# Reading a nanobody interface on a winged helix domain

The target is an ArnR1-like winged helix-turn-helix domain-containing protein from Candidatus Marsarchaeota, and the sequence used may be just one domain of it.

Target sequence: MEGKLKVTKERYRSRVSIIVDVLKAVESEDNEDQRLTHIMSKANLPYNRFSSILSDLVSKGLIAEKGSGEKKSYALTPKGKKYVQEYEKFKKLSEAFGLNI

The binder is a nanobody (VHH) of 126 residues.

Starting design: QVQLQESGGGLVQAGGSLRLSCAASERIDSFYAMGWFRQGPGKEREFAAAINLKTGNTYYADSVKGRFTISRDNDKNTVYLQMNSLKPDDTAVYYCAATRWTVVSAEVFTGLVEYWGQGTQVTVSS

The two are predicted to dock like this:
Amino acid sequence: MEGKLKVTKERYRSRVSIIVDVLKAVESEDNEDQRLTHIMSKANLPYNRFSSILSDLVSKGLIAEKGSGEKKSYALTPKGKKYVQEYEKFKKLSEAFGLNI
Amino acid sequence: QVQLQESGGGLVQAGGSLRLSCAASERIDSFYAMGWFRQGPGKEREFAAAINLKTGNTYYADSVKGRFTISRDNDKNTVYLQMNSLKPDDTAVYYCAATRWTVVSAEVFTGLVEYWGQGTQVTVSS
């Protein structure tokens, strides 16, 4: 019954890692109109999943948006920046114990 | 180019009142939020009050809650700060601020201000 699943472009990621990848993708586009497709590509997510995560992060105040339609831009809030910082600290700690996250 | 112009500052005795105005060079409904920050002598700039221009929700620092009221007049492209029961500790340069970013809290607003006014001095004497 088990088939061989091959995820050619998708790496193995936890939910927290996916959230942080989205936040980092948004942060890397500072100072320009940030295009949804460019952020989505950097986060390595299909559109529907990316859209759901992005909407959730906006409602929780980790990401802010500006504009409408095709001219929508995204930025990290201070809360979103703090989240990434705390994740990176935890990731470094985990790696010091030989754990991958 | 967005310009914000504050007015209404001045010298007032403790217990008195002032109303600050911030006139924008464009329609204020083009912003998501507007508000006021202040910087006292030798202090860092701190949040005082904000209004979400899409929802009407208002936010206040604990130090001014109950004494300051933020309001807007869309027809005049102006946001107001009514300051009552003024204390010497309220002495500061007051800055108008605005953003087009979505704002769900005072902390979010503080980190996402895009436009600042030049400031207006408020001095509260004992």

The site lies along the target's strand segments Ala64 to Lys66 and Ser73 to Leu76, which lead through Thr77 to a helix at Pro78. Numbering runs sequentially along each chain, not by an antibody scheme.

The starting binder reaches this site with CDR3. Its Trp101 lies across both strands, and its Thr102 hydrogen-bonds to the backbone of target Glu65. Its Arg100 rests against target Lys66, its Glu114 forms a salt bridge with that lysine, and its Val108 meets target Thr77.

All structures and binding outcomes here are computational estimates, and none has been measured. Every mutation is in the binder, and each mutant is made from and compared with the running best.

## 1. p.Thr102Lys

What does a lysine do next to target Glu65?

Prediction: Binding is unchanged, and the starting design stays the running best. Lys102 loses threonine's additional hydrogen bond to Glu65 but keeps the backbone-to-backbone one. No salt bridge appears, a reminder that neighbouring opposite charges need not pair.

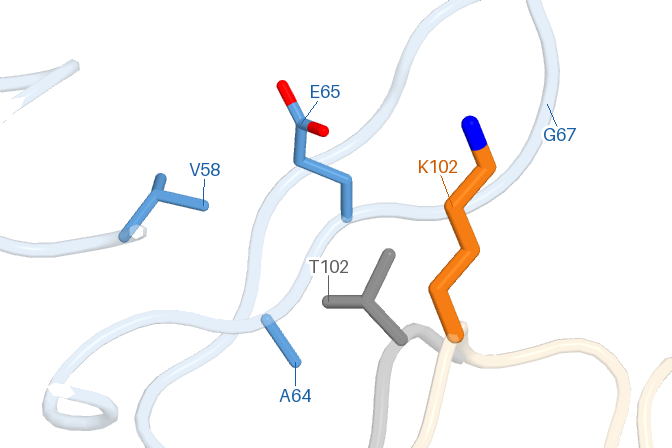
p.Thr102Lys near target Val58, Ala64 and Glu65, with the old side chain gray, the new one orange and target residues blue. Dashes in these pictures mark polar contacts in a single prediction; the discussion ignores those that don't recur across predictions.

## 2. p.Thr102Ile + p.Glu114Tyr

How do two less polar side chains fare?

Prediction: The mutant underperforms badly in silico and has no reliable docking position. Isoleucine lacks the hydroxyl that Thr102 offers target Glu65, and tyrosine lacks the charge that pairs Glu114 with target Lys66. Either mutation could be responsible.

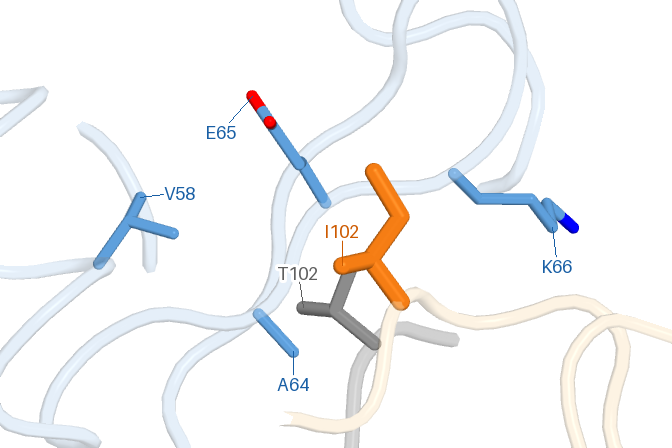
p.Thr102Ile beside target Ala64, Glu65 and Lys66.

## 3. p.Arg100His + p.Trp101Ala

What happens when two long or bulky residues shrink?

Prediction: Binding is sharply reduced, and the binder cannot be placed with confidence. Trp101 covers target Ala64 to Lys66 and Ser73 to Ala75, a span far beyond alanine's methyl group. That is a plausible cause, although Arg100, against target Lys66, changes too.

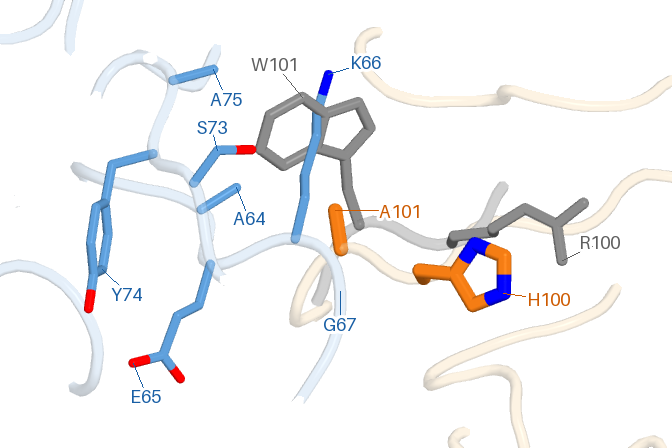
p.Trp101Ala and p.Arg100His by target Ala64 to Gly67 and Ser73 to Ala75.

## 4. p.Trp101Gln + p.Gly111Tyr

Can an aromatic ring leave one position and appear at another?

Prediction: This mutant ranks far lower, with no dependable complex. Glutamine replaces the flat indole over the target strands with a narrow polar chain. Gly111 only grazes target Pro78, and a tyrosine there may need more room than is available.

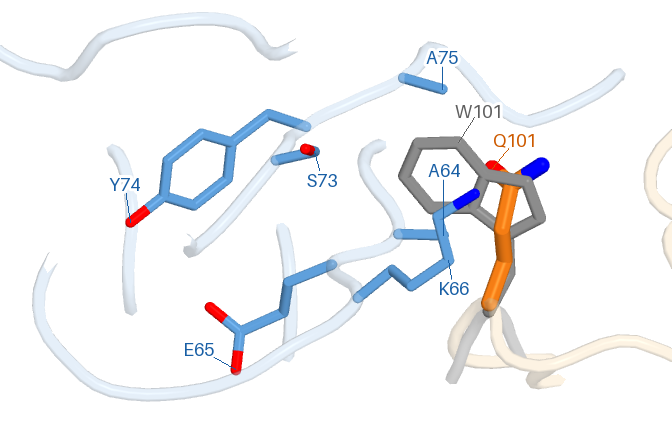
p.Trp101Gln, overlaid on the earlier pose, with target Ala64 to Lys66 and Ser73 to Ala75.

## 5. p.Arg100Gln + p.Trp101Met + p.Glu114Asp

What follows when three neighbours of target Lys66 change together?

Prediction: The combination is predicted to weaken binding greatly, leaving the pose uncertain. Methionine is hydrophobic but lacks tryptophan's broad face, aspartate shortens the reach to Lys66, and glutamine removes a charge. Their effects cannot be separated.

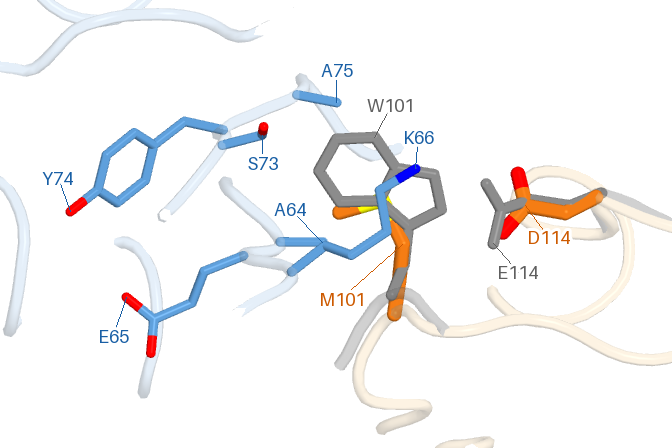
p.Trp101Met and p.Glu114Asp, overlaid on the earlier pose, near target Glu65, Lys66 and Ala75.

## 6. p.Thr102Phe

Does a phenyl ring suit position 102?

Prediction: This is a much poorer predicted binder, with no settled pose. Since lysine is tolerated here, losing the hydroxyl is unlikely to be the whole explanation. A rigid, nonpolar ring may fit badly where the binder's backbone pairs with target Glu65, whereas lysine can bend away.

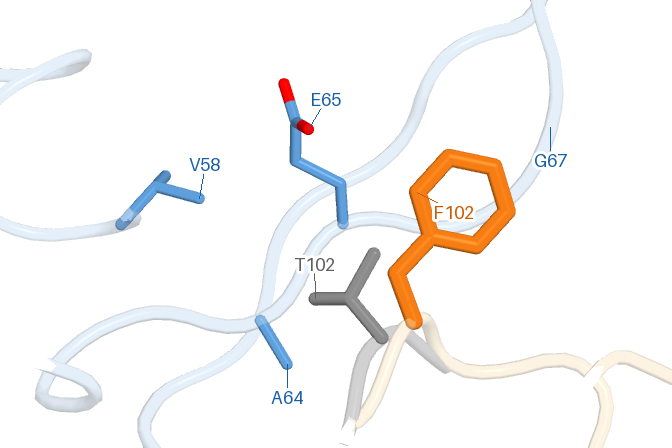
p.Thr102Phe among target Val58, Ala64, Glu65 and Gly67.

## 7. p.Thr55Ser + p.Arg100Ser + p.Ser105Gly

What is the effect of trimming three side chains?

Prediction: The mutant ranks about level, so the running best stands. Binder positions 55, in CDR2, and 105 make no lasting target contact before or after. Ser100 still touches target Lys66, while binder Val104 and Leu112 settle against target Gly61 and Ala64, respectively. Arginine seems dispensable, at least in this combination.

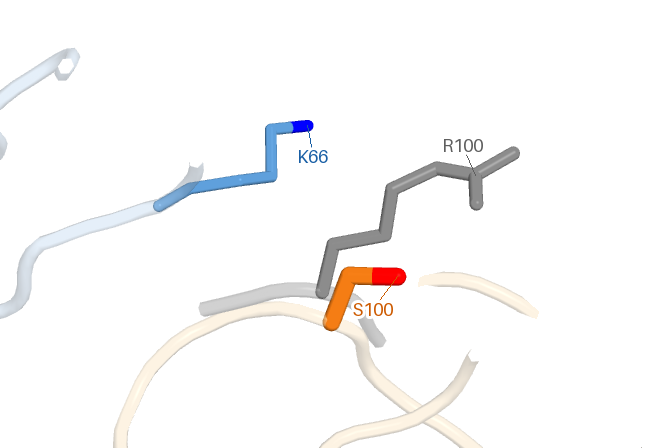
p.Arg100Ser next to target Lys66.

## 8. p.Asp29Ser + p.Val108Asp + p.Leu112Phe

How does a CDR1 mutation combine with a new acid and a new ring in CDR3?

Prediction: The mutant outperforms the starting design in silico and becomes the running best. Where Leu112 only brushes the target, Phe112 lies against Ala64, Ala75 and Thr77. Asp108 keeps the contact with target Thr77, binder Glu107 gains one with target Pro78, and position 29 stays clear of the interface.

Small alanines leave room for a flat ring, so Phe112 is an appealing explanation, but no mutation is isolated here.

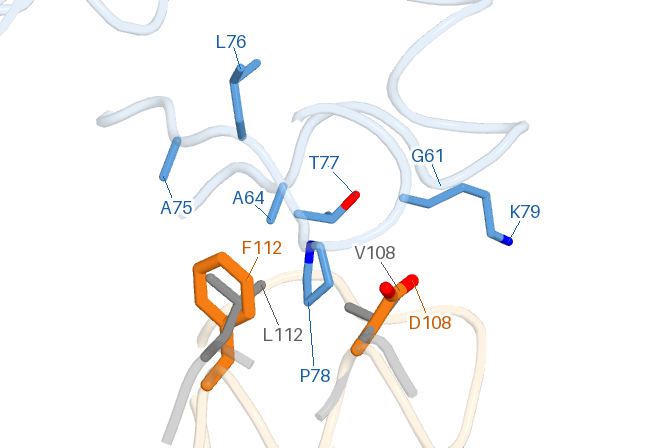
p.Leu112Phe and p.Val108Asp with target Ala64, Ala75, Thr77 and Pro78.

## 9. p.Arg100Pro + p.Trp101Asp + p.Phe112Tyr

How does the loop respond to a proline, an acid and an added hydroxyl?

Prediction: It ranks far lower, and no trustworthy pose emerges. Aspartate puts a small charged group where tryptophan covers the target strands. Proline restricts the adjoining backbone, and tyrosine brings a polar tip near the target's alanines. Any of these could contribute.

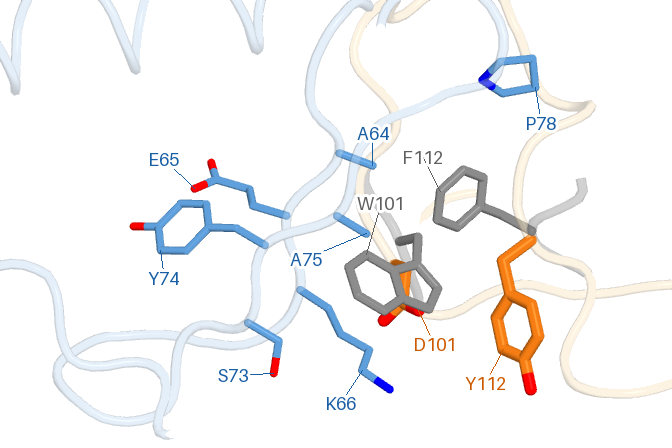
p.Phe112Tyr and p.Trp101Asp, overlaid on the earlier pose, near target Ala64, Lys66 and Ala75.

## 10. p.Glu107Phe + p.Asp108Asn + p.Glu114Leu

What if three acidic residues become neutral?

Prediction: Binding falls steeply, and the binder's placement is unresolved. Leu114 cannot form the salt bridge to target Lys66, which may matter. However, the side chains facing target Pro78 and Thr77 also change, as does the loop's overall charge.

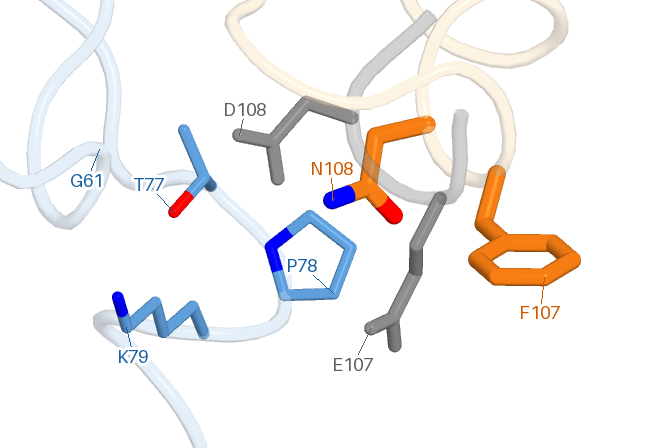
p.Asp108Asn and p.Glu107Phe beside target Thr77, Pro78 and Lys79.

## 11. p.Trp101Asp + p.Thr102Glu + p.Glu114Asp

And if the loop becomes more acidic?

Prediction: The mutant underperforms by a wide margin in silico, without a credible pose. Two new negative charges would sit near target Glu65 and might be repelled. The tryptophan surface is gone as well, and the partner of target Lys66 is shorter.

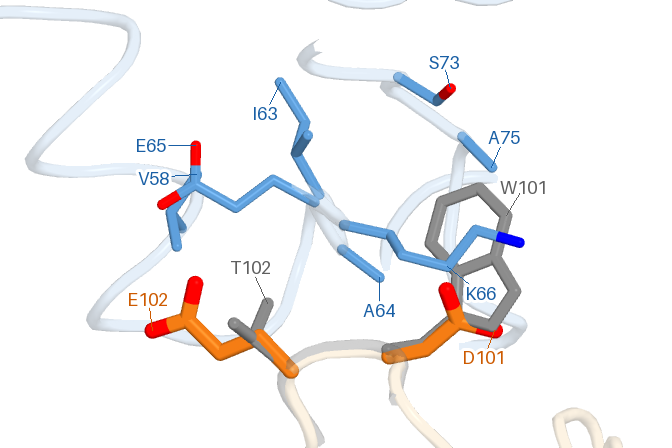
p.Trp101Asp and p.Thr102Glu, overlaid on the earlier pose, around target Ala64, Glu65 and Lys66.

## 12. p.Arg100Glu + p.Trp101Tyr + p.Phe112Tyr

What do two aromatic swaps and a charge reversal produce?

Prediction: They give a far poorer predicted binder whose docking is uncertain. Glu100 could in principle attract target Lys66, but any benefit is outweighed. Tyrosine is smaller than Trp101 and more polar than Phe112, so either swap may disturb the fit over the target strands.

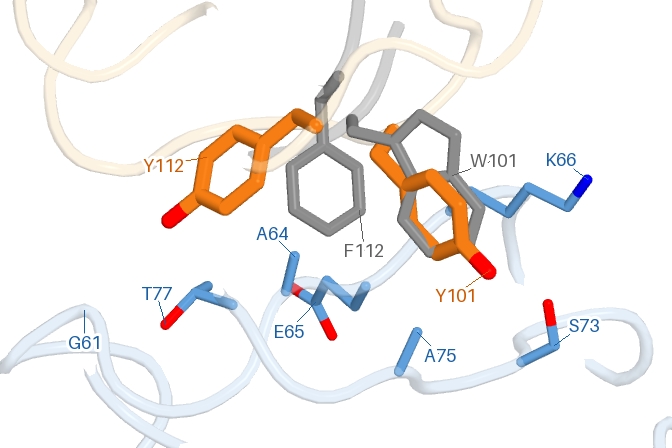
p.Trp101Tyr and p.Phe112Tyr facing target Ala64, Lys66, Ala75 and Thr77.

## 13. p.Thr102Lys + p.Val104Asn

How does lysine at 102 behave alongside asparagine at 104?

Prediction: Binding is improved, and both mutations join the running best. Lys102 again keeps the backbone pairing with target Glu65. Val104 skims target Val58 to Gly61, whereas Asn104 has no persistent partner.

These contacts do not explain the gain. Lysine alone was neutral in the starting design, which points toward Asn104 or the combination, but the background has changed since then.

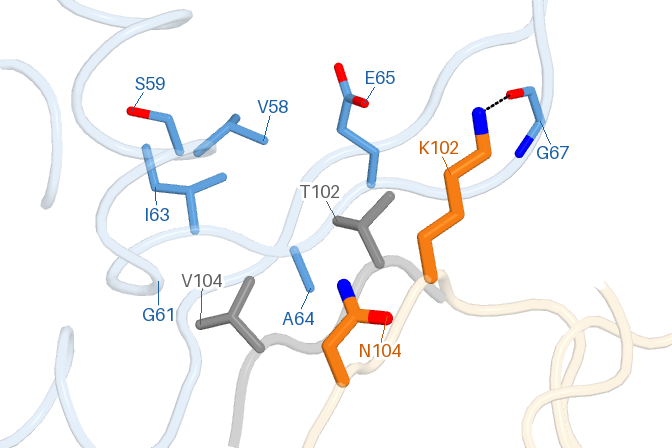
p.Thr102Lys and p.Val104Asn near target Val58, Ser59, Gly61 and Glu65.

## 14. p.Gly111Ala

What difference does one methyl group make?

Prediction: It is predicted to strengthen binding, and this mutant becomes the running best. Gly111 has no stable contact in the preceding design, while Ala111 rests against target Pro78. The methyl group probably fills a small gap beside the nonpolar proline ring, and replacing glycine may also steady the loop.

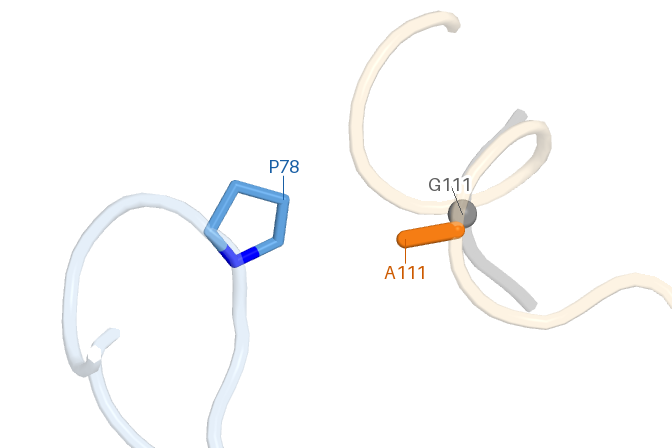
p.Gly111Ala beside target Pro78.

## 15. p.Trp101Tyr + p.Asp108Ile

How do a smaller ring and a branched hydrocarbon fare together?

Prediction: The mutant ranks far lower. Tyr101 still meets target Ala64 to Lys66 and Ala75, but no longer reaches Ser73 or Tyr74. Ile108 stays against target Thr77, and binder Glu107 loses target Pro78.

Binder Lys102 gains a salt bridge to target Glu65, yet that does not rescue the design. Reduced coverage by the ring is a plausible cause, though Ile108 may share the blame.

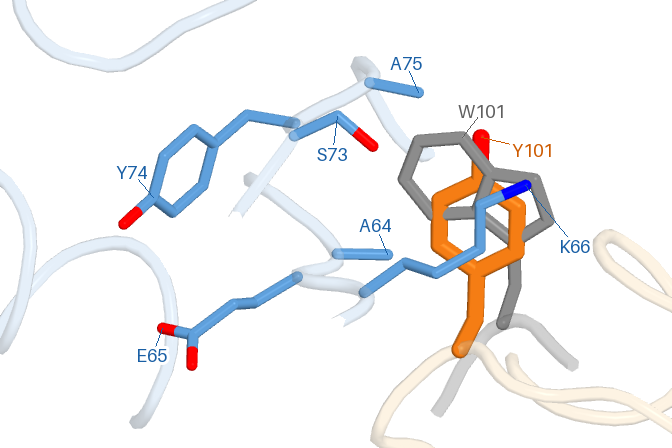
p.Trp101Tyr over target Ala64 to Lys66 and Ser73 to Ala75.

## 16. p.Arg100Tyr + p.Ala111Leu

What happens with a ring at 100 and a longer side chain at 111?

Prediction: Binding is greatly reduced, and no convincing pose remains. Leucine may overfill the space that alanine occupies by target Pro78, consistent with the earlier mutant carrying Tyr111. Neither case is isolated, and here the residue next to target Lys66 changes too.

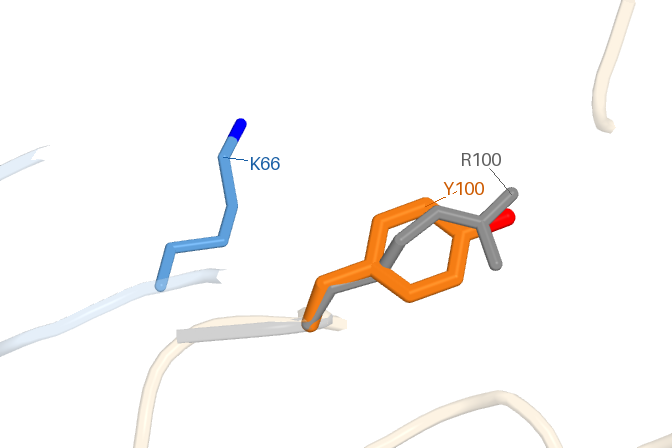
p.Arg100Tyr, overlaid on the earlier pose, beside target Lys66.

## 17. p.Glu107Ile

How does a hydrophobic residue compare with glutamate against target Pro78?

Prediction: Binding is essentially unchanged, and Glu107 stays in the running best. Both side chains touch the proline, suggesting that this contact needs only some carbon surface and depends little on charge.

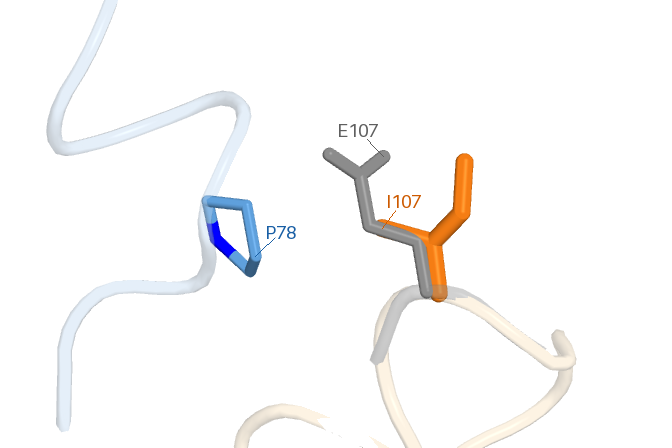
p.Glu107Ile next to target Pro78.

## 18. p.Arg100Tyr + p.Phe112Leu

What if Tyr100 is paired with the original leucine at 112?

Prediction: This pair underperforms in silico. Tyr100 keeps the contact with target Lys66. Phe112 by now lies against target Ala64 and Ala75 to Thr77, whereas Leu112 only grazes Ala64, Ala75 and Leu76. The looser fit supports a role for the ring, although Tyr100 may also carry a cost.

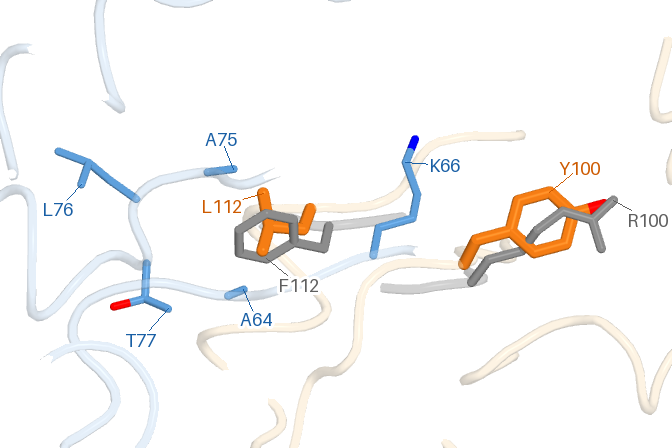
p.Phe112Leu and p.Arg100Tyr with target Ala64, Lys66 and Ala75 to Thr77.

## 19. p.Lys102Thr + p.Asn104Val + p.Asp108Val

What happens when three positions return to their starting residues?

Prediction: The mutant is a poorer predicted binder and is not kept. Thr102 regains its extra hydrogen bond to target Glu65 and touches Val58, Val104 meets target Ser59, and Val108 stays on target Thr77. Binder Phe112, however, loses target Leu76. Added contacts evidently do not guarantee a higher rank, and the loop may sit less favorably as a whole.

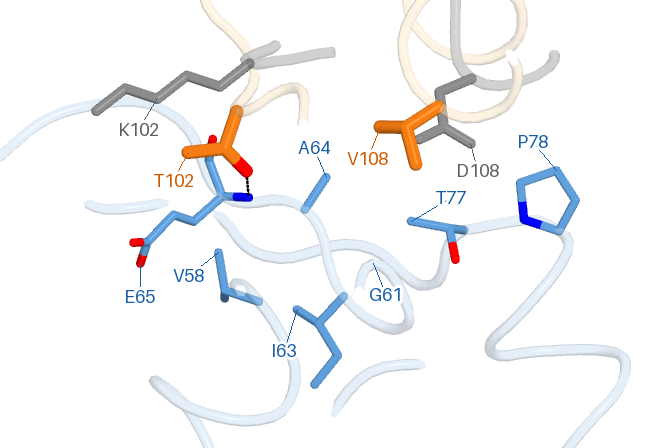
p.Lys102Thr and p.Asp108Val near target Val58, Glu65, Thr77 and Pro78.

## What this target wants from a binder

The best design is mutant 14, which carries p.Asp29Ser + p.Thr102Lys + p.Val104Asn + p.Val108Asp + p.Gly111Ala + p.Leu112Phe. It ranks far higher than the start in silico, and its interface is predicted with confidence.

Final design: QVQLQESGGGLVQAGGSLRLSCAASERISSFYAMGWFRQGPGKEREFAAAINLKTGNTYYADSVKGRFTISRDNDKNTVYLQMNSLKPDDTAVYYCAATRWKVNSAEDFTAFVEYWGQGTQVTVSS

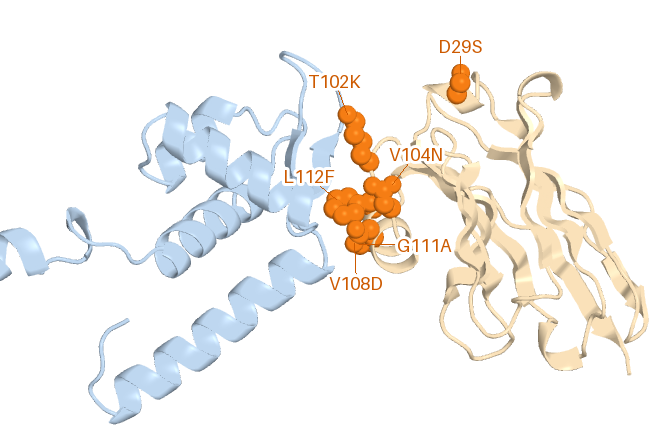
The final complex, with the target pale blue, the binder pale orange and side chains that differ from the start as orange spheres.

The predictions favor a CDR3 that covers the target strands with two aromatic residues: Trp101 across Ala64 to Lys66 and Ser73 to Ala75, and Phe112 against Ala64 and Ala75 to Thr77. They also favor keeping binder Glu114 paired with target Lys66. Every mutant replacing Trp101 or Glu114 ranks far lower, though always with other mutations present.

Binder position 102 pairs its backbone with target Glu65 and accepts lysine or threonine. Position 111 is best served by a small alanine against target Pro78, the only gain traced to a single mutation. Polar Asn104 and Asp108 are favored in combination, while position 107 accepts glutamate or isoleucine, and position 100 tolerates serine in one combination.

The clearest thing to avoid is phenylalanine at 102. With less certainty, the predictions also argue against bulky residues at 111, smaller side chains at 101 or 112, and loss of the glutamate at 114.